The target was the RNA polymerase sigma factor 70 region 4 type 2 domain-containing protein from Clostridium.

Target sequence: MYTFSELNCLISIEVKNILKVLNELKETYKSLLIFKYEMNLSYKEISLFLGMDENMVKTYLYRARNKFKEEWRLFNEKSRR

Starting antibody Fv, numbered sequentially along each chain: VH: EVQLVQSGAEVKKPGASVKVSCKASGYTFTSYSMHWVRQAPGQGLEWIGGIYPLIGEAYYRRKFQGRVTMTADTSTSTVYMELSSLRSEDTAVYYCARNPPIGQGSGDALAYWGQGTLVTVSS VL: DVQVTQSPSSLSASVGDRVTITCRSSQSLLDDDGINNLSWYLHKPGKAPQLLIYDASNRASGVPDRFSGSGSGTDFTLTISSLQPEDFATYYCLQYGPESYTFGQGTKVEIK

The two are predicted to dock like this:
Amino acid sequence: MYTFSELNCLISIEVKNILKVLNELKETYKSLLIFKYEMNLSYKEISLFLGMDENMVKTYLYRARNKFKEEWRLFNEKSRR
Amino acid sequence: EVQLVQSGAEVKKPGASVKVSCKASGYTFTSYSMHWVRQAPGQGLEWIGGIYPLIGEAYYRRKFQGRVTMTADTSTSTVYMELSSLRSEDTAVYYCARNPPIGQGSGDALAYWGQGTLVTVSS
Amino acid sequence: DVQVTQSPSSLSASVGDRVTITCRSSQSLLDDDGINNLSWYLHKPGKAPQLLIYDASNRASGVPDRFSGSGSGTDFTLTISSLQPEDFATYYCLQYGPESYTFGQGTKVEIK
């Protein structure tokens, strides 16, 4: 069982690492991930907001997710040893 | 009115390249993706890939990766598809197609189509 | 890649018949917003394909009421309630996911 302090530290480290990986991404990819997953916008809402058709929104979000996963894996491999 | 007008028919030899154009009018060119679809004789429709003209980036069906290049010229509102290392199997009618209007609720379907361009690959 | 398989490959029918064509996907086509990313097309020789149904069940503008789409997830159906002379054509389903688009192999509807 974690103490309150240990739990807060683990959460803080996780958020810090997520922000580091996001900042490695292109501005376009970072913005799309924020719109979809932080702001919880639908594909249609993002499409209207950015003036991009839904196909491009979905395609670039797919690329952004994959690029984030790739950078997250590399970050964790470096942190392991 | 949305119009997609394609370049004329092409006859090519195996190993050559072909570049087909699709000139768009009647809408904001940079707001919509453009897709390419082909149909070989006696075969079904086949999606080749798409491009978003504002960003200038393209994405292709895995089968065509390495042989196809899509580009956009925003000054002429024209999309190009170039297919290299042509084979007889690449003989087909090639279509450009665009997604529905933003905010109209038609999803990502291919709503507007060019007239088609016949590409014949023969020795 | 997402695989999409149509059934049947061809059929013969008479004017007035009810026609049913199915489309099965190797993966669910339901997106994060609860929308099925599948459309249906009519294609006649010498003409560009015509959109009939989008998002599995929505009729495109100007498409007659006899055309309807249904299904969700991996199994989808196009129904023509009363076949008309202009409906003899080849029909395709299309999945439009974020990775790529995939057409079914087509269903040719011929006059009996």

Every structure and effect on binding described here was computed rather than measured.

## Heavy-chain 59

The variant with Y to L at heavy-chain position 59 was expected to bind more weakly than the parent sequence, here the starting design. This CDR-H2 tyrosine had hydrogen-bonded to target N55, which a leucine side chain cannot do. That loss was a plausible cause, although the variant could not be placed reliably.

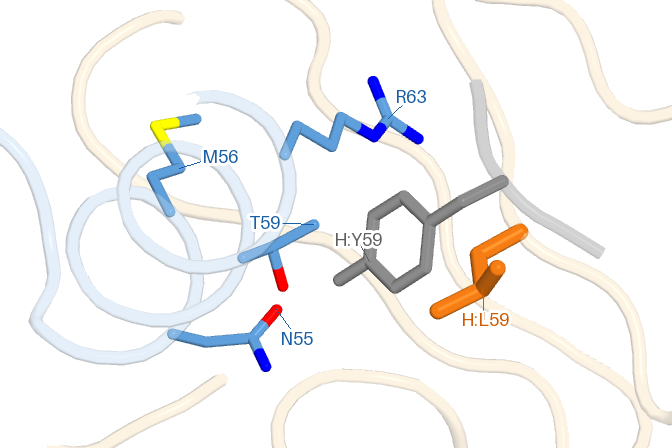
Heavy-chain Y to L at position 59, with the old side chain gray, the new one orange, and target N55, M56, T59 and R63 blue. The close-ups each come from a single predicted structure, whose polar contacts are dashed; the text goes by what most predictions agree on, which may be fewer bonds.

## Heavy-chain 102

Carrying I to T at heavy-chain position 102, the antibody formed a weaker predicted interaction than the parent sequence. The CDR-H3 isoleucine had rested against target L48, G51, M52 and D53. The new pose was uncertain, but a smaller, more polar threonine probably covered this partly greasy patch less well.

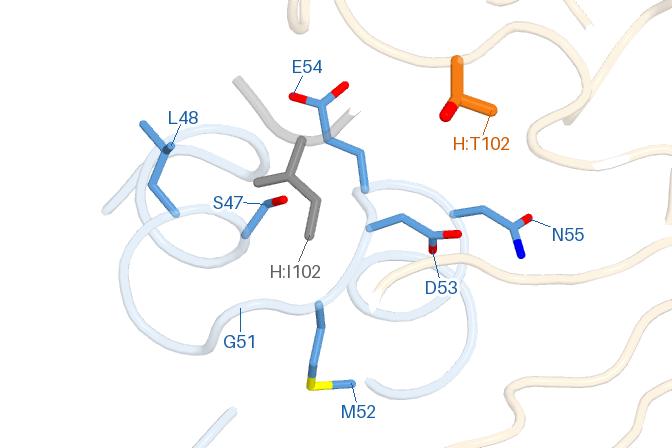
Heavy-chain I to T at position 102, overlaid on the parent pose near target L48, G51, M52 and D53.

## Light-chain 31

Swapping D to P at light-chain position 31 was predicted to leave a far weaker binder. This CDR-L1 aspartate had lain against target Y43 and formed a salt bridge with K58. No dependable pose emerged, but proline removed the charge and may also have distorted the loop.

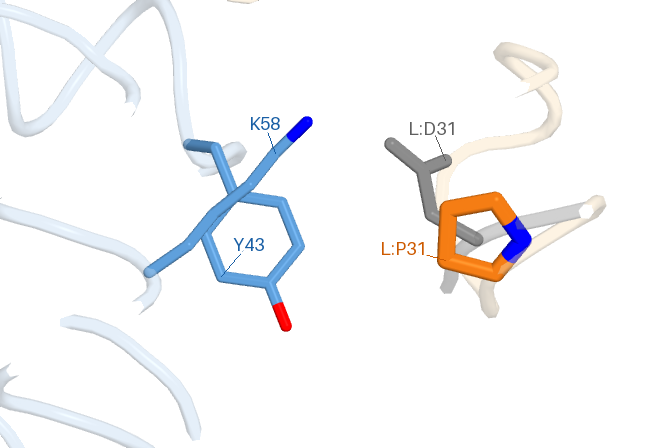
Light-chain D to P at position 31, overlaid on the parent pose beside target Y43 and K58.

## Heavy-chain 35, light-chain 98 and 101

H to S at heavy-chain position 35, with P to F at light-chain position 98 and Y to Q at 101, shifted computed binding unfavorably. The histidine had only grazed target N55, whereas in CDR-L3 the proline had leaned on target K58 and Y62 and the tyrosine had hydrogen-bonded to N55. With the swaps combined and the pose unresolved, none could be singled out.

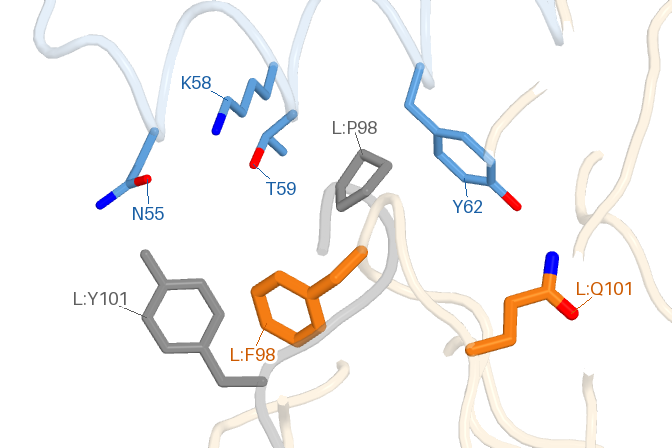
Light-chain P to F at position 98 and Y to Q at 101, with target N55, K58, T59 and Y62.

## Light-chain 31, 32 and 98

The variant with D to S at light-chain positions 31 and 32 and P to G at 98 was expected to bind far more weakly. Light-chain D31 had paired with target K58, light-chain D32 had hydrogen-bonded to target Y43, and the proline had met target K58 and Y62. The model gave no trustworthy placement, but losing both charge and packing around that lysine could explain the drop.

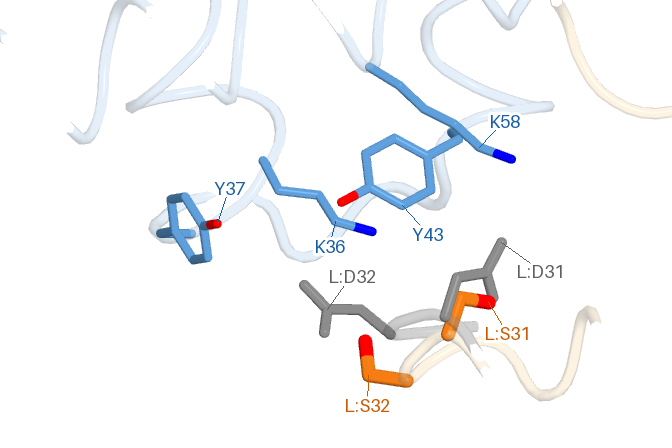
Light-chain D to S at positions 31 and 32, overlaid on the parent pose near target K36, Y37, Y43 and K58.

## Heavy-chain 32 and 58, light-chain 33

Carrying Y to F at heavy-chain position 32, A to E at heavy-chain 58 and D to S at light-chain 33, the antibody made a weaker modelled interaction. Neither heavy-chain residue had engaged the target much. The aspartate had formed a salt bridge with target K36, nestled against S42 and Y43, and hydrogen-bonded to the Y43 backbone. Its loss was the natural suspect, though the swaps were not separated and the pose was unclear.

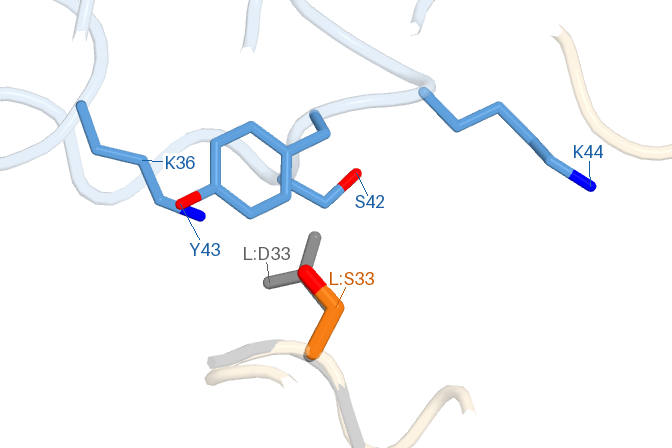
Light-chain D to S at position 33, overlaid on the parent pose near target K36, S42, Y43 and K44.

## Heavy-chain 108

Swapping D to S at heavy-chain position 108 gave a stronger predicted binder than the still unchanged parent sequence. The CDR-H3 aspartate had made a salt bridge with target K58 but also sat near the like charge of E54. Serine gave up the bridge while keeping the packing and backbone hydrogen bond with target N55, and heavy-chain S31 gained a hydrogen bond to the target G51 backbone. Relief of repulsion may have outweighed the lost ion pair. This variant became the parent sequence.

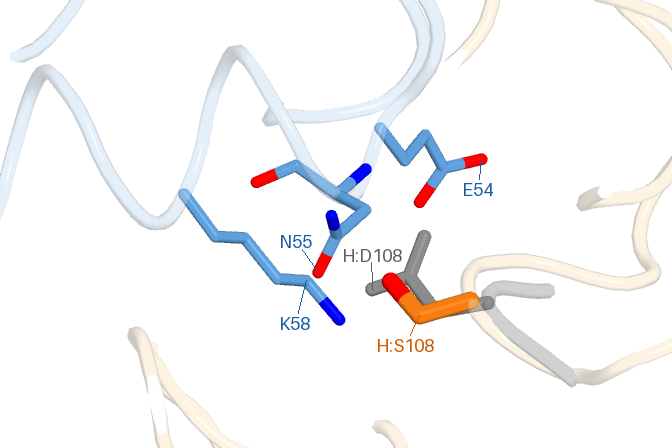
Heavy-chain D to S at position 108, with target E54, N55 and K58.

## Heavy-chain 52, light-chain 37 and 99

Y to V at heavy-chain position 52, with N to D at light-chain position 37 and E to G at 99, moved predicted binding unfavorably. The tyrosine had spread across target N55, M56, T59 and Y60, hydrogen-bonding to N55 and T59. The asparagine had hydrogen-bonded to target K58, and the glutamate had paired with target R63. Lost packing or the lost salt bridge could have mattered, but no reliable structure was available to check.

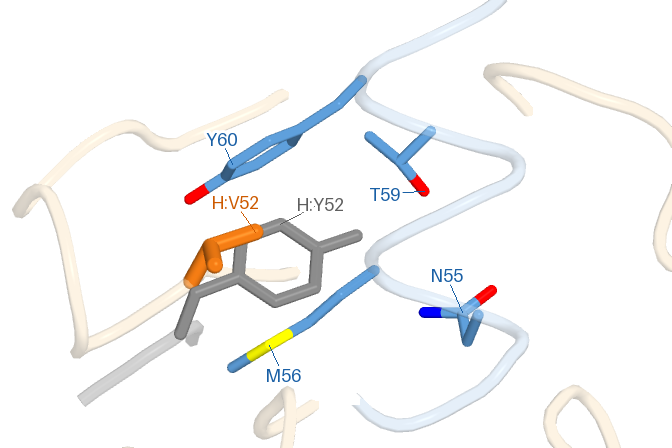
Heavy-chain Y to V at position 52, with target N55, M56, T59 and Y60.

## Heavy-chain 55, 58 and 105

The heavy-chain variant with I to D at position 55, A to T at 58 and G to A at 105 was expected to bind more tightly. In CDR-H2, aspartate traded isoleucine's packing on target Y60 for a hydrogen bond, and the threonine backbone hydrogen-bonded to target R63, which alanine had scarcely reached. Position 105 still only brushed target K44. Heavy-chain S33 and Y59 also settled against target M56, while heavy-chain Y52 left target T59 and met M52. The new polar contacts may have helped, though no swap was isolated. All three entered the parent sequence.

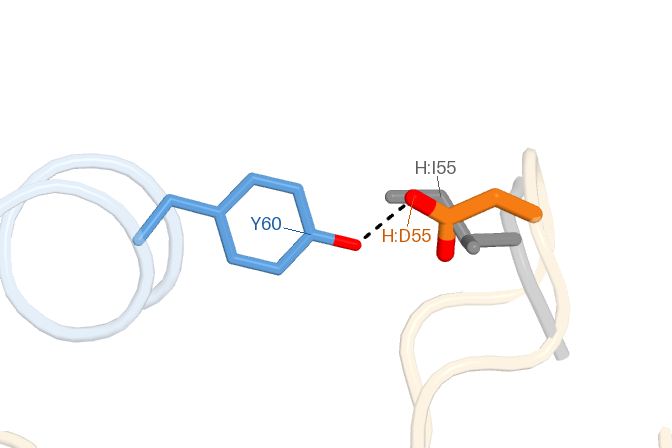
Heavy-chain I to D at position 55, with target Y60.

## Heavy-chain 99

Carrying N to K at heavy-chain position 99, the antibody formed a far weaker computed interaction. Lysine pressed against target D53 and N55, which asparagine had only skimmed, but heavy-chain S33 and S108 lost their hydrogen bonds to target N55. The longer side chain apparently crowded that polar network, despite bringing a positive charge near an aspartate.

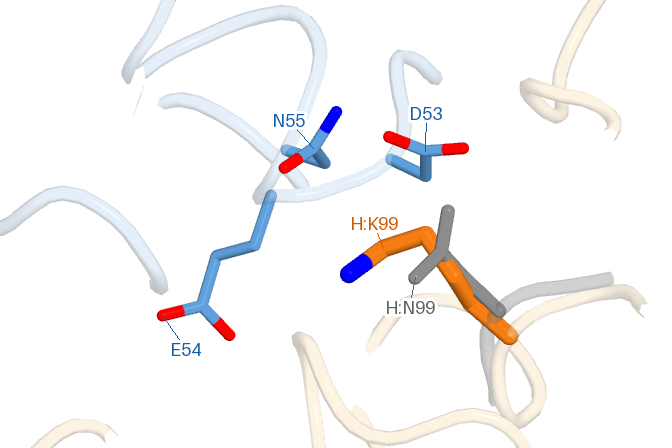
Heavy-chain N to K at position 99, with target D53, E54 and N55.

## Light-chain 37

Swapping N to Y at light-chain position 37 was predicted to leave a weaker binder. A hydrogen bond to target K58 gave way to packing, and light-chain D31 lost its salt bridge to that lysine. The ring seemed to disturb the lysine's polar partners, and gains elsewhere, including a backbone hydrogen bond from light-chain Y96, did not compensate.

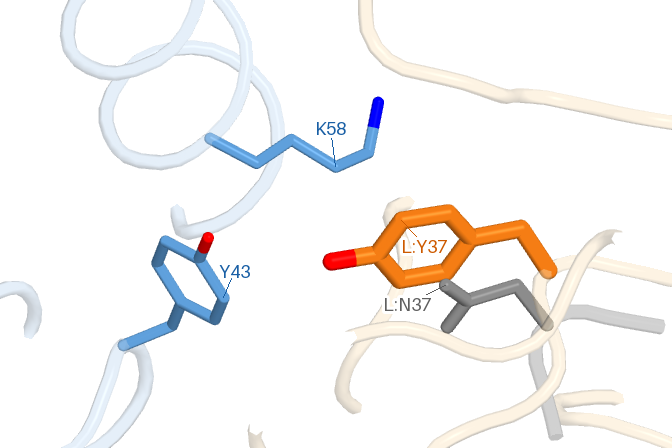
Light-chain N to Y at position 37, with target Y43 and K58.

## Heavy-chain 31 and 33, light-chain 33

S to G at heavy-chain position 31, S to R at heavy-chain 33 and D to K at light-chain 33 shifted modelled binding very unfavorably. Between them, the CDR-H1 serines had hydrogen-bonded to target G51, D53 and N55. Arginine may have been too bulky there, while lysine put a like charge where aspartate had paired with target K36. Without a credible pose, both explanations remained conjecture.

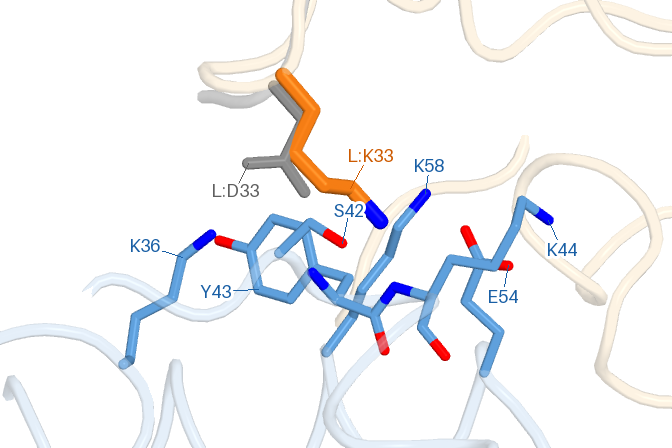
Light-chain D to K at position 33, overlaid on the parent pose near target K36, S42, Y43 and K44.

## Heavy-chain 52

The variant with Y to I at heavy-chain position 52 was expected to bind more tightly. Isoleucine kept tyrosine's contact with target M56 and Y60 and exchanged M52 for T59. Heavy-chain L54 now reached target M56 and heavy-chain Y59 reached target T59, although heavy-chain S33 lost its side-chain hydrogen bond to target D53. A compact hydrophobe probably seated CDR-H2 better on the helix; the earlier valine had come with other swaps and could not be judged alone. This swap joined the parent sequence.

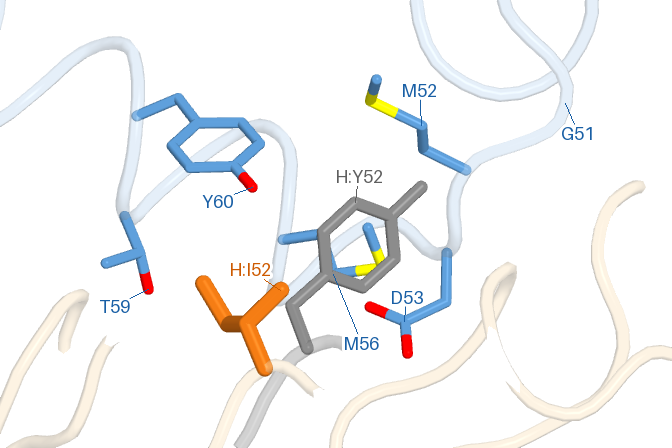
Heavy-chain Y to I at position 52, with target M52, M56, T59 and Y60.

## Heavy-chain 52 and 54, light-chain 37

Carrying I to E at heavy-chain position 52, L to I at heavy-chain 54 and N to D at light-chain 37, the antibody made a far weaker predicted interaction. Glutamate lay against target M56 and Y60 but lost T59, and position 54 largely withdrew from target M56. The aspartate turned a hydrogen bond with target K58 into a salt bridge. Charge and looser packing on a hydrophobic surface plausibly dominated, though the aspartate was never tested alone.

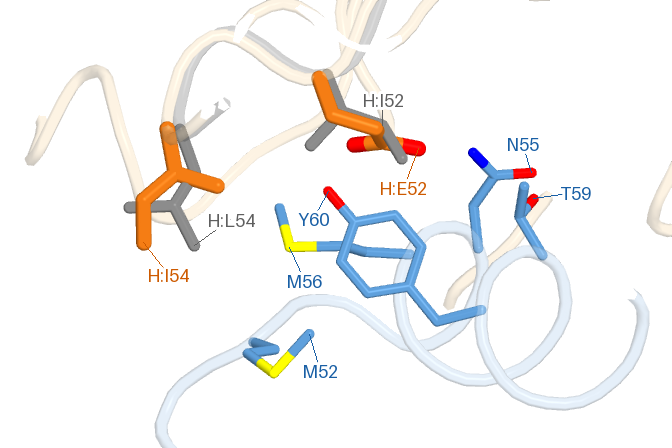
Heavy-chain I to E at position 52 and L to I at 54, with target M56, T59 and Y60.

## Heavy-chain 33

Swapping S to D at heavy-chain position 33 left a far weaker predicted binder. Serine had hydrogen-bonded to target N55 and, through its backbone, to target D53. The variant found no convincing pose, but repulsion from that target aspartate was a likely cause.

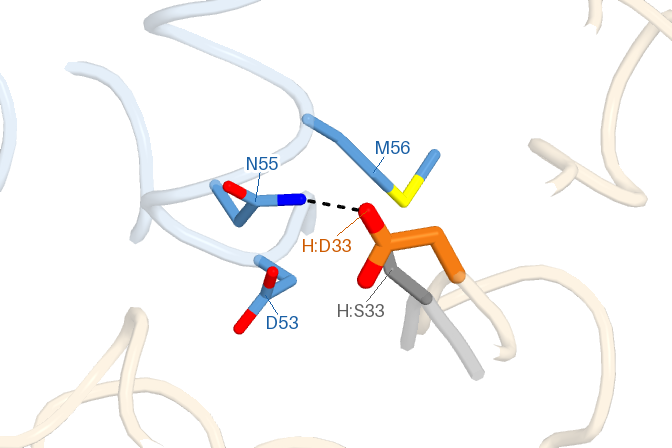
Heavy-chain S to D at position 33, with target D53, N55 and M56.

## What the predictions favored

The best design overall was: VH: EVQLVQSGAEVKKPGASVKVSCKASGYTFTSYSMHWVRQAPGQGLEWIGGIIPLDGETYYRRKFQGRVTMTADTSTSTVYMELSSLRSEDTAVYYCARNPPIGQASGSALAYWGQGTLVTVSS VL: DVQVTQSPSSLSASVGDRVTITCRSSQSLLDDDGINNLSWYLHKPGKAPQLLIYDASNRASGVPDRFSGSGSGTDFTLTISSLQPEDFATYYCLQYGPESYTFGQGTKVEIK

It was predicted to bind far more tightly than the start. All its swaps were in the heavy chain: Y to I at position 52, I to D at 55, A to T at 58, G to A at 105 and D to S at 108. Its modelled interface was only moderately confident.

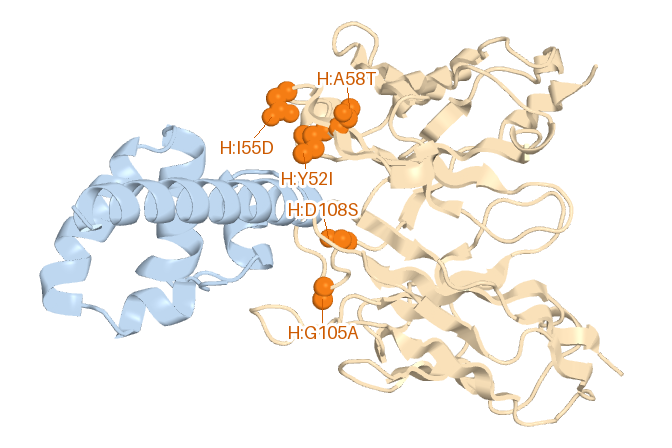
The final complex, with the target pale blue, the antibody pale orange, and side chains differing from the start as orange spheres.

In the light chain, the predictions favored aspartates at positions 31 to 33, facing target K36, Y43 and K58, with light-chain N37 as a compact polar partner for target K58. Light-chain P98, E99 and Y101 also supported the interface, though they were changed only in combination.

In the heavy chain, they favored small, neutral, polar S33, N99 and S108 around target D53, E54 and N55, and a tyrosine at position 59 to hydrogen-bond with target N55. Isoleucine suited both heavy-chain 102, on target L48 and M52, and heavy-chain 52, on target M56 and Y60. Heavy-chain D55 and T58 added hydrogen bonds nearby, but were favored only as part of a group.

The predictions argued against acidic or long side chains beside target D53 and E54, against bulk or lost negative charge in CDR-L1 and, more tentatively, against charge on the target's M56 patch.